# An antibody Fv against a Pseudonocardia iron dependent repressor domain

An aspartate in a short loop between two helices marked this site, with an arginine just before it and a run of polar residues after it. The target was an iron dependent repressor metal binding and dimerisation domain-containing protein from Pseudonocardia.

Target sequence: MSAVHTAVPTAGHLACRYLLVELFLVRVLDLTSQEARAEADALQHAVSERVLDRIDTLLGRPERDVRGEAIPRPEARWP

Starting Fv: VH: QITLKESGPTLVKPTQTLTLTCTVSGFSLLRRSVHWIRQPPGKALEWLGVIKINGSTSYNAAFMSRLTITKDNSKNQVVLTMNNMDPVDTATYYCARKINPLEKIAYWGQGTLVTVSS VL: DIQMTQSPSSLSASVGDRVTITCKASQDVGIDLAWYQQKPGKAPKLLIYDASNRATGVPDRFSGSGYGTDFTFTISSLQPEDIATYFCQQDYTSPWTFGQGTKLEIK

The two are predicted to dock like this:
């Protein structure tokens, strides 16, 4: 499997974390979008990669965020 | 199959207390919040309040002084209590869930008409 | 509270016509806007969620668009069974708020 590094991989990684936590708060914990935005901002840096991976898996590896926009994914390094 | 159904009296006298029960099936009150909404005849829907997964509540400020929502998770029941009813409170009362995009369908009860008159 | 202003309040159209209804939110609600159909004596039926996505089983003549504060609902070719009241709802924040509705009639 080949991958291409993005021009701003740090930004994609941070956006992915925030968006997955936000989506979890809305779909699993039944928060409104307004509530989830505030909570995700607070939680995004505290959630470990392990927990985030479990959240991602629970949500079905979603392609779109709470707003219907694509969730940027960190690309795997190509061989 | 997910259902919500409202039950309770259809006629209430002014100043009396209304008690309505929403009985849910096909999902757990431990995993989804339940909302109460009403619709006066010929008018827009009005959100009354919500009881959340953990049992905490949030109410519309216009009604909060006389509104209480409780639930019994094991009985799959959510109860609306509204004090000091007035003829302007005549409406169809619904229980409903927040829209979840994964389900792509909205879950509302069929509604129950409550008439407030002497 | 976020006010939802819907227009027109009533609309008369012929079978086959394109019908457009608008909804304006007093504050930014992102895409957290739904469109419902309601027939007399019935509970609301969800047609559009997240501003533009059709709910399960909804015919493709129904569509929605918009973001933030300005939203549009369209019926591309009106059918006789579409006689109903249509209204928007935001669920971005509590309290949920609803448009006053547009009563659609066939002339």
């Amino acid at each position: 499997m080949s991958a291409v590094h993005t021009a701003v991989p740090t930004a994609g990684h941070l956006a992915c974390r925030y968006l997955l936590v936000e989506l979890f708060l809305v779909r699993v914990l039944d928060l409104t979008s307004q509530e989830a935005r505030a909570e995700a901002d607070a939680l995004q840096h505290a959630v470990s990669e392990r927990v985030l991976d479990r959240i991602d898996t629970l949500l079905g590896r979603p392609e779109r965020d709470v707003r219907g926009e694509a969730i940027p994914r960190p690309e795997a390094r190509w061989p | 199959q997910i259902t919500l159904k409202e039950s309770g009296p259809t006629l209430v006298k002014p100043t009396q207390t209304l008690t309505l029960t929403c009985t849910v099936s096909g999902f757990s009150l431990l995993r989804r919040s339940v909302h109460w909404i009403r619709q006066p005849p010929g008018k827009a829907l009005e959100w009354l309040g919500v009881i959340k997964i953990n049992g905490s509540t949030s109410y519309n400020a216009a009604f909060m002084s006389r509104l209480t929502i409780t639930k019994d998770n094991s009985k799959n029941q959510v109860v609306l209590t509204m004090n000091n009813m007035d003829p302007v409170d005549t409406a169809t009362y619904y229980c409903a869930r927040k829209i979840n995009p994964l389900e792509k369908i909205a879950y509302w009860g069929q509604g129950t008409l409550v008439t407030v008159s002497s | 509270d976020i006010q939802m202003t819907q227009s027109p309040s009533s609309l008369s159209a012929s079978v086959g016509d394109r019908v457009t209804i608008t909804c304006k939110a007093s504050q930014d609600v992102g895409i957290d806007l739904a469109w419902y159909q309601q027939k007399p004596g019935k509970a609301p039926k969800l047609l559009i969620y997240d501003a533009s996505n059709r709910a399960t089983g909804v015919p493709d003549r129904f569509s929605g668009s918009g973001y933030g504060t300005d939203f549009t609902f369209t019926i591309s070719s009106l059918q006789p069974e579409d006689i109903a009241t249509y209204f928007c709802q935001q669920d971005y924040t509590s309290p949920w708020t609803f448009g006053q509705g547009t009563k659609l009639e066939i002339k």

All structures and binding outcomes here were computed, and none was tested by experiment. Binder residues carry H: or L: for the heavy or light chain, target residues have no prefix, and numbering is sequential along each chain. Each variant was made from the best design so far, called the parent, and compared with it.

In the starting model, the heavy chain met that aspartate, Asp30, along with Arg27 and Glu35. The light chain lay along Thr32, Ser33 and Gln34 and reached Val66 and Arg67.

## CDR-L3 and the heavy-chain loops near Arg27

With L:Ser94Asn, predicted binding improved. This CDR-L3 serine had only grazed Thr32, and the asparagine grazed Thr32 and Glu35. Elsewhere, H:Lys98 stopped resting against Asp30 and L:Tyr92 lost a backbone hydrogen bond to Thr32, so the contacts did not explain the gain. The mutation was carried forward.

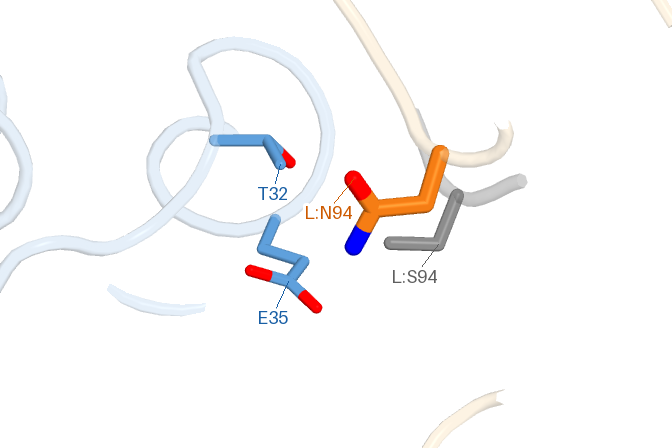
L:Ser94Asn near Thr32 and Glu35, with the old side chain gray, the new one orange and target residues blue. The close-ups each come from a single predicted structure, whose polar contacts are dashed; the discussion ignores those that don't recur across predictions.

Upon H:Leu102Glu, the complex was predicted to form more readily. The leucine in CDR-H3 had lain against Arg27; glutamate kept that contact and added a salt bridge, suggesting that an opposite charge suited the arginine better than hydrocarbon alone. H:Lys98 also regained its packing against Asp30 and formed a salt bridge with it. This variant became the parent.

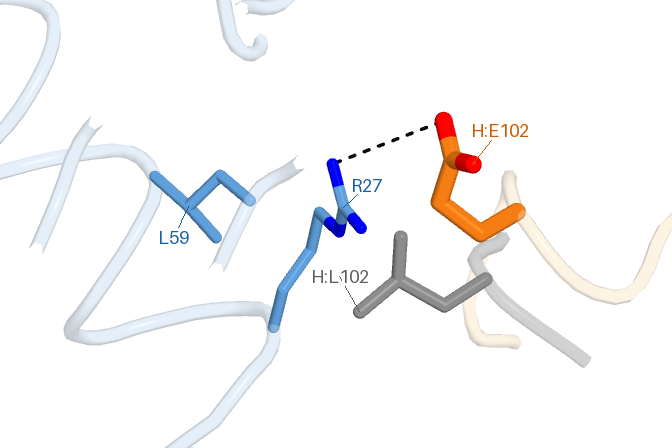
H:Leu102Glu beside Arg27 and Leu59.

Here H:Arg32His + H:Asn100Trp sharply lowered modelled binding. In the parent, H:Arg32 of CDR-H1 skimmed Arg27, Val28 and Asp30, while H:Asn100 of CDR-H3 hydrogen-bonded to the Arg27 backbone. The variant could not be placed reliably. Tryptophan may have been too bulky, but neither mutation could be blamed alone, and both were dropped.

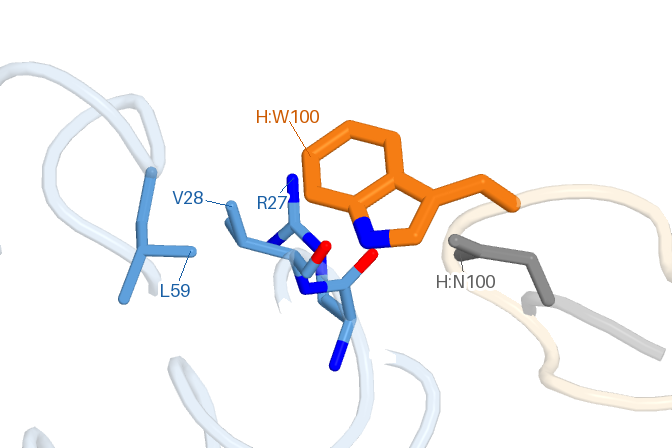
H:Asn100Trp laid onto the parent's pose, with Arg27, Val28 and Leu59.

## The light chain along Thr32 and Ser33

Relative to the parent, L:Asp32Thr seemed to disfavor complex formation in the model. The CDR-L1 aspartate had hydrogen-bonded to Ser33, which threonine scarcely reached. The carboxylate was probably better placed to accept that bond, and it was retained.

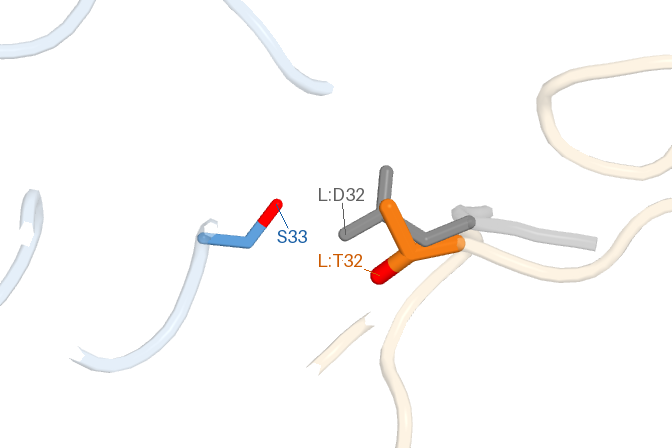
L:Asp32Thr next to Ser33.

With L:Asp91Ser + L:Asn94Ser, predicted binding suffered badly. Both CDR-L3 positions made only marginal contact with Thr32 before and after, leaving the loss unexplained. The pair removed a charge and undid the first mutation, and it was not kept.

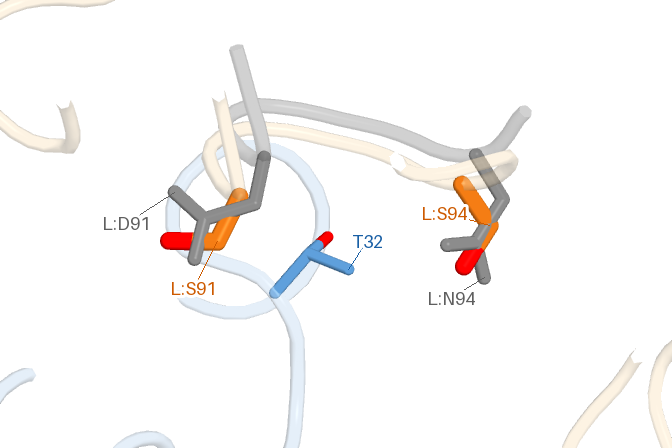
L:Asp91Ser + L:Asn94Ser around Thr32.

## CDR-H3 and the light-chain loops

Upon H:Lys98Asn, the complex was expected to form less readily. Lysine had supplied packing and a salt bridge at Asp30, whereas the shorter, neutral asparagine hardly met it. H:Asn100 also lost its hydrogen bond to Arg27, and H:Glu102 its packing there, suggesting that lysine helped seat CDR-H3 as a whole. The parent stood.

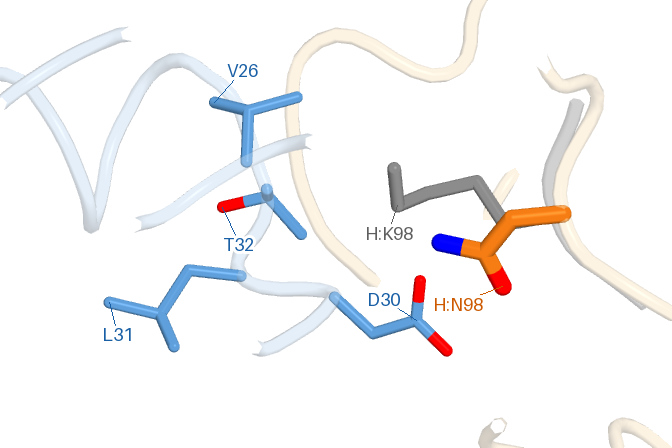
H:Lys98Asn among Val26, Asp30, Leu31 and Thr32.

Here L:Ile31Leu + L:Tyr92Arg greatly lowered computed binding. L:Ile31 had rested against Arg67. L:Tyr92 had lain against Ser33 and Gln34, bonded to both backbone to backbone, and hydrogen-bonded to Arg37. No dependable arrangement emerged for the variant. A new arginine near Arg37 might have been repelled, though the two mutations were not separated. Neither was retained.

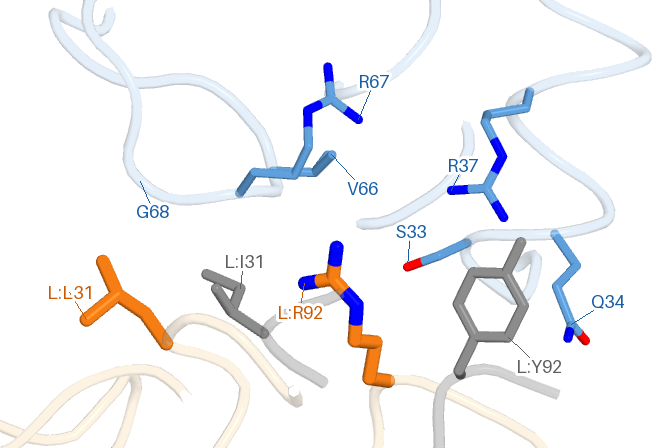
L:Ile31Leu + L:Tyr92Arg with Ser33, Gln34, Arg37 and Val66 through Gly68.

Compared with the parent, H:Glu102Phe was predicted to disfavor complex formation. The ring lay against Arg27 and reached Leu59, but the salt bridge to Arg27 disappeared, as did the hold of H:Lys98 on Asp30. Glutamate stayed, having outperformed both leucine and phenylalanine; charge apparently counted for more here than hydrophobic surface.

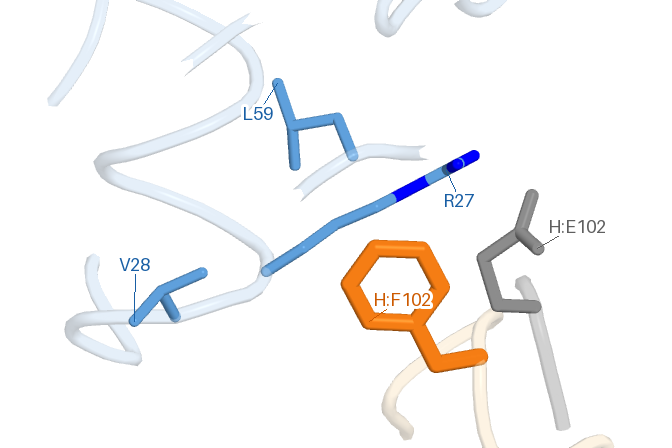
H:Glu102Phe facing Arg27, Val28 and Leu59.

With L:Asn94Ser alone, modelled binding suffered, and asparagine was kept. Either residue merely brushed Thr32, so the preference again had no visible cause. The loss was smaller than when L:Asp91Ser accompanied it, implying that L:Asp91 also contributed.

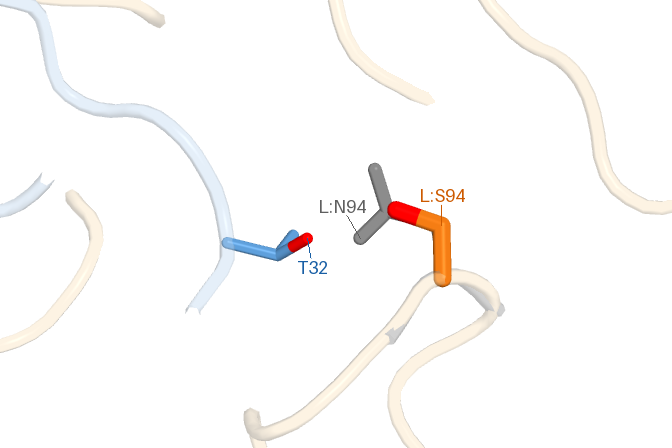
L:Asn94Ser beside Thr32.

Upon H:Lys98Leu, the complex was predicted to form far less readily. The parent's lysine had packed and paired with Asp30, but the variant gave no trustworthy placement to inspect. Taken with the asparagine result, this suggested a need for a long, positively charged side chain near the aspartate. Lysine remained.

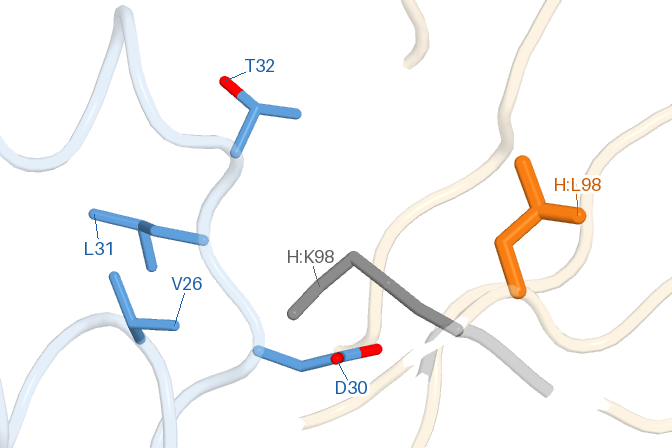
H:Lys98Leu among Val26, Asp30, Leu31 and Thr32.

Here L:Ile31Met lowered expected binding. Methionine preserved the CDR-L1 contact with Arg67 and added one with Gly68, so lost contact was not the explanation. The more rigid, branched isoleucine may have fitted at less cost in flexibility, and it stayed.

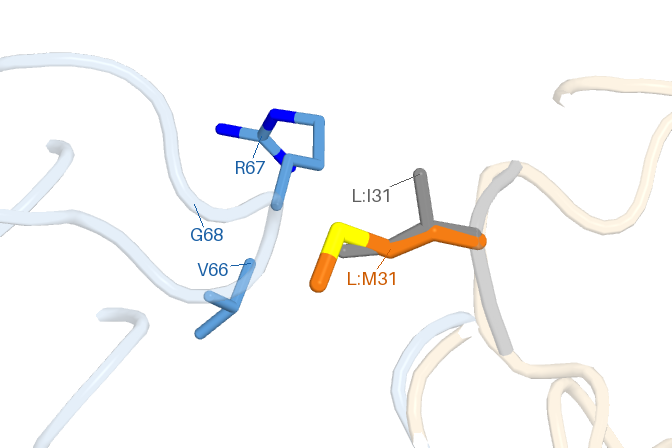
L:Ile31Met against Val66, Arg67 and Gly68.

## The target from Asp30 to Glu35

Relative to the parent, H:Lys52Arg seemed to leave modelled complex formation about the same. The CDR-H2 lysine had formed a salt bridge with Glu35, which arginine only skimmed, and H:Lys98 lost its packing and salt bridge at Asp30. Neither bridge therefore looked indispensable. The mutation was not adopted.

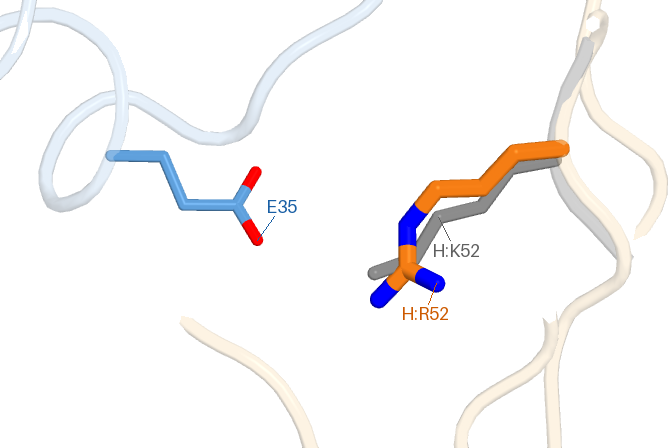
H:Lys52Arg near Glu35.

With L:Tyr92His, predicted binding suffered. Histidine preserved the backbone hydrogen bonds to Ser33 and Gln34 and still rested on Ser33, but gave up the packing against Gln34 and the hydrogen bond to Arg37. H:Lys98 again lost its Asp30 contacts. Tyrosine's longer reach probably mattered, and it was retained.

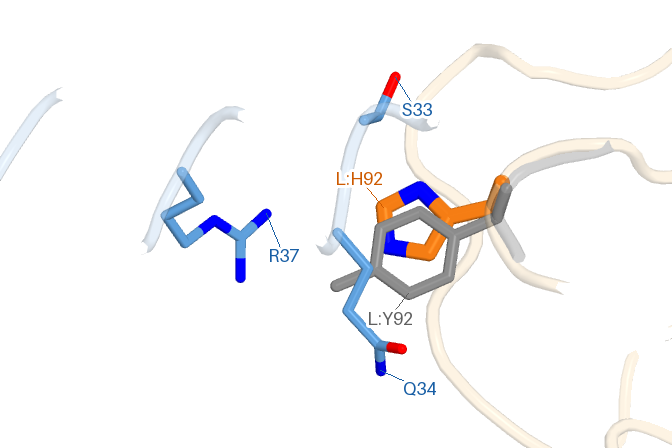
L:Tyr92His alongside Ser33, Gln34 and Arg37.

Upon L:Asn94Lys, the complex was computed to form much less readily. Asparagine had made only glancing contact with Thr32, and the lysine variant had no reliable binding geometry, so the cause was uncertain. Nearby acidic residues were evidently not enough to make lysine welcome. The parent was unchanged.

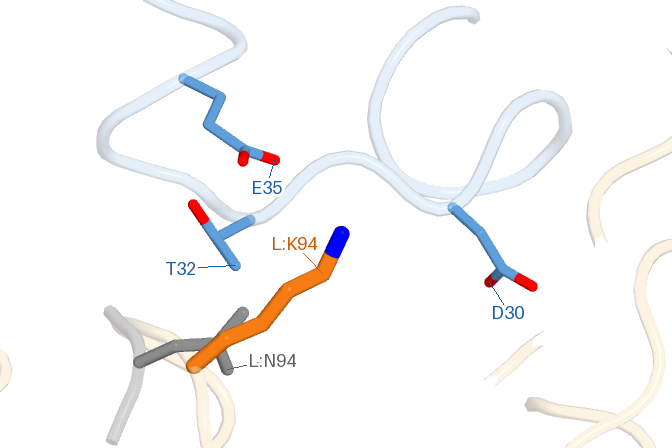
L:Asn94Lys near Asp30, Thr32 and Glu35.

Here H:Ser33Trp steeply lowered predicted binding. The CDR-H1 serine had hydrogen-bonded to Asp30 through both backbone and side chain. Tryptophan kept the backbone bond and lay against Asp30 and Leu31, while H:Arg32 gained a bond to the Val28 backbone. However, the hydroxyl's bond vanished, along with the salt bridges from H:Lys52 to Glu35 and H:Lys98 to Asp30. The large ring likely disturbed this polar cluster, and it was discarded.

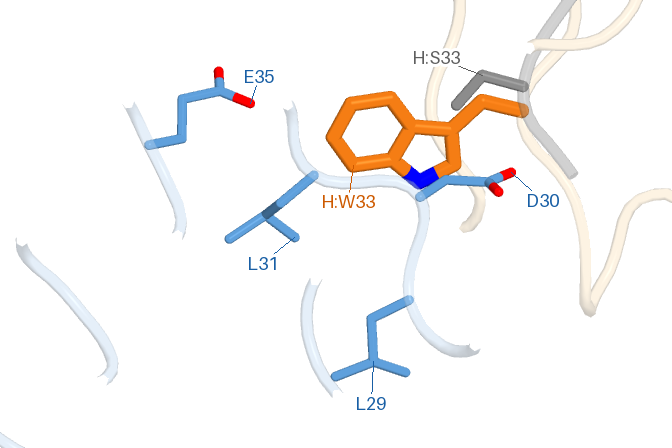
H:Ser33Trp with Leu29, Asp30, Leu31 and Glu35.

## CDR-H1 and CDR-L1 at the edges

Against the parent, H:Arg31Lys + L:Gly30Glu was predicted to favor complex formation. H:Lys31 only grazed Val28 and Asp30, as the arginine had. L:Gly30 had made no consistent contact, whereas glutamate formed salt bridges with Arg37 and Arg67 and lay against the latter. That pairing was a plausible source of the gain, although neither mutation was tried alone. Both were carried forward.

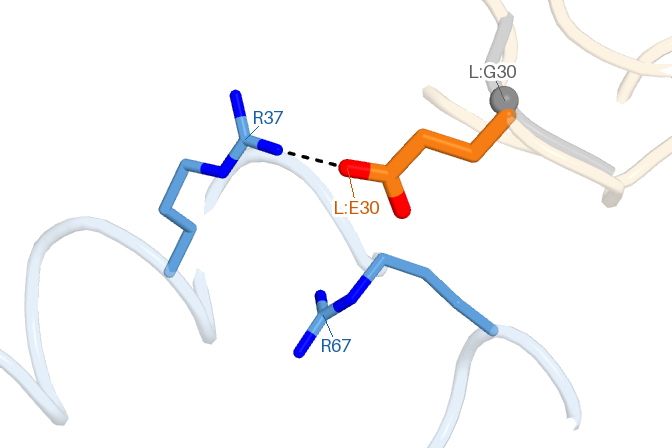
L:Gly30Glu with Arg37 and Arg67.

## The whole interface

The best design combined H:Arg31Lys + H:Leu102Glu + L:Gly30Glu + L:Ser94Asn. Its predicted binding was far better than that of the starting Fv, with moderate confidence in the modelled interface.

Final Fv: VH: QITLKESGPTLVKPTQTLTLTCTVSGFSLLKRSVHWIRQPPGKALEWLGVIKINGSTSYNAAFMSRLTITKDNSKNQVVLTMNNMDPVDTATYYCARKINPEEKIAYWGQGTLVTVSS VL: DIQMTQSPSSLSASVGDRVTITCKASQDVEIDLAWYQQKPGKAPKLLIYDASNRATGVPDRFSGSGYGTDFTFTISSLQPEDIATYFCQQDYTNPWTFGQGTKLEIK

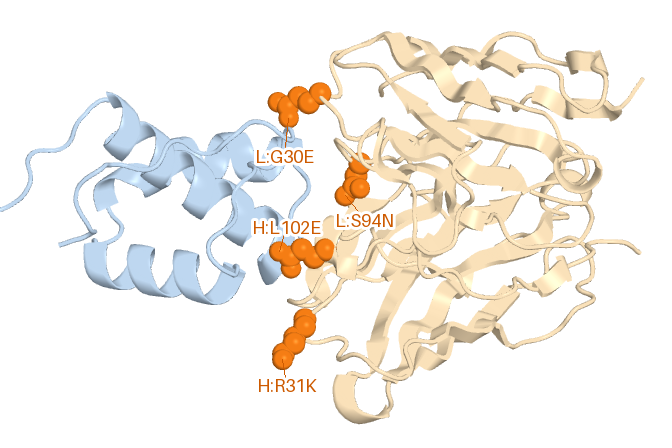
The whole final complex, with the target pale blue, the binder pale orange and side chains differing from the start as orange spheres.

The predictions favored acidic side chains facing the target's arginines: H:Glu102 at Arg27 and, on the evidence of a paired mutation, L:Glu30 at Arg37 and Arg67. Around Asp30 they favored the small, polar H:Ser33 and the long, positive H:Lys98. In the final model H:Lys98 and H:Glu102 kept their packing without their salt bridges, so these residue preferences were better supported than any single bond.

On the light chain, the models preferred L:Tyr92 along Ser33 and Gln34, L:Asp32 bonding to Ser33, and branched L:Ile31 against Arg67. L:Asn94, and probably L:Asp91, mattered despite minimal contact. H:Asn100 and L:Thr93 supplied hydrogen bonds but were never varied alone, while H:Lys52 tolerated arginine.

The predictions argued against replacing polar contacts with hydrophobic or bulky groups, shortening side chains that reached a partner, and placing lysine at L:94. Extra packing alone did not pay on this largely polar site.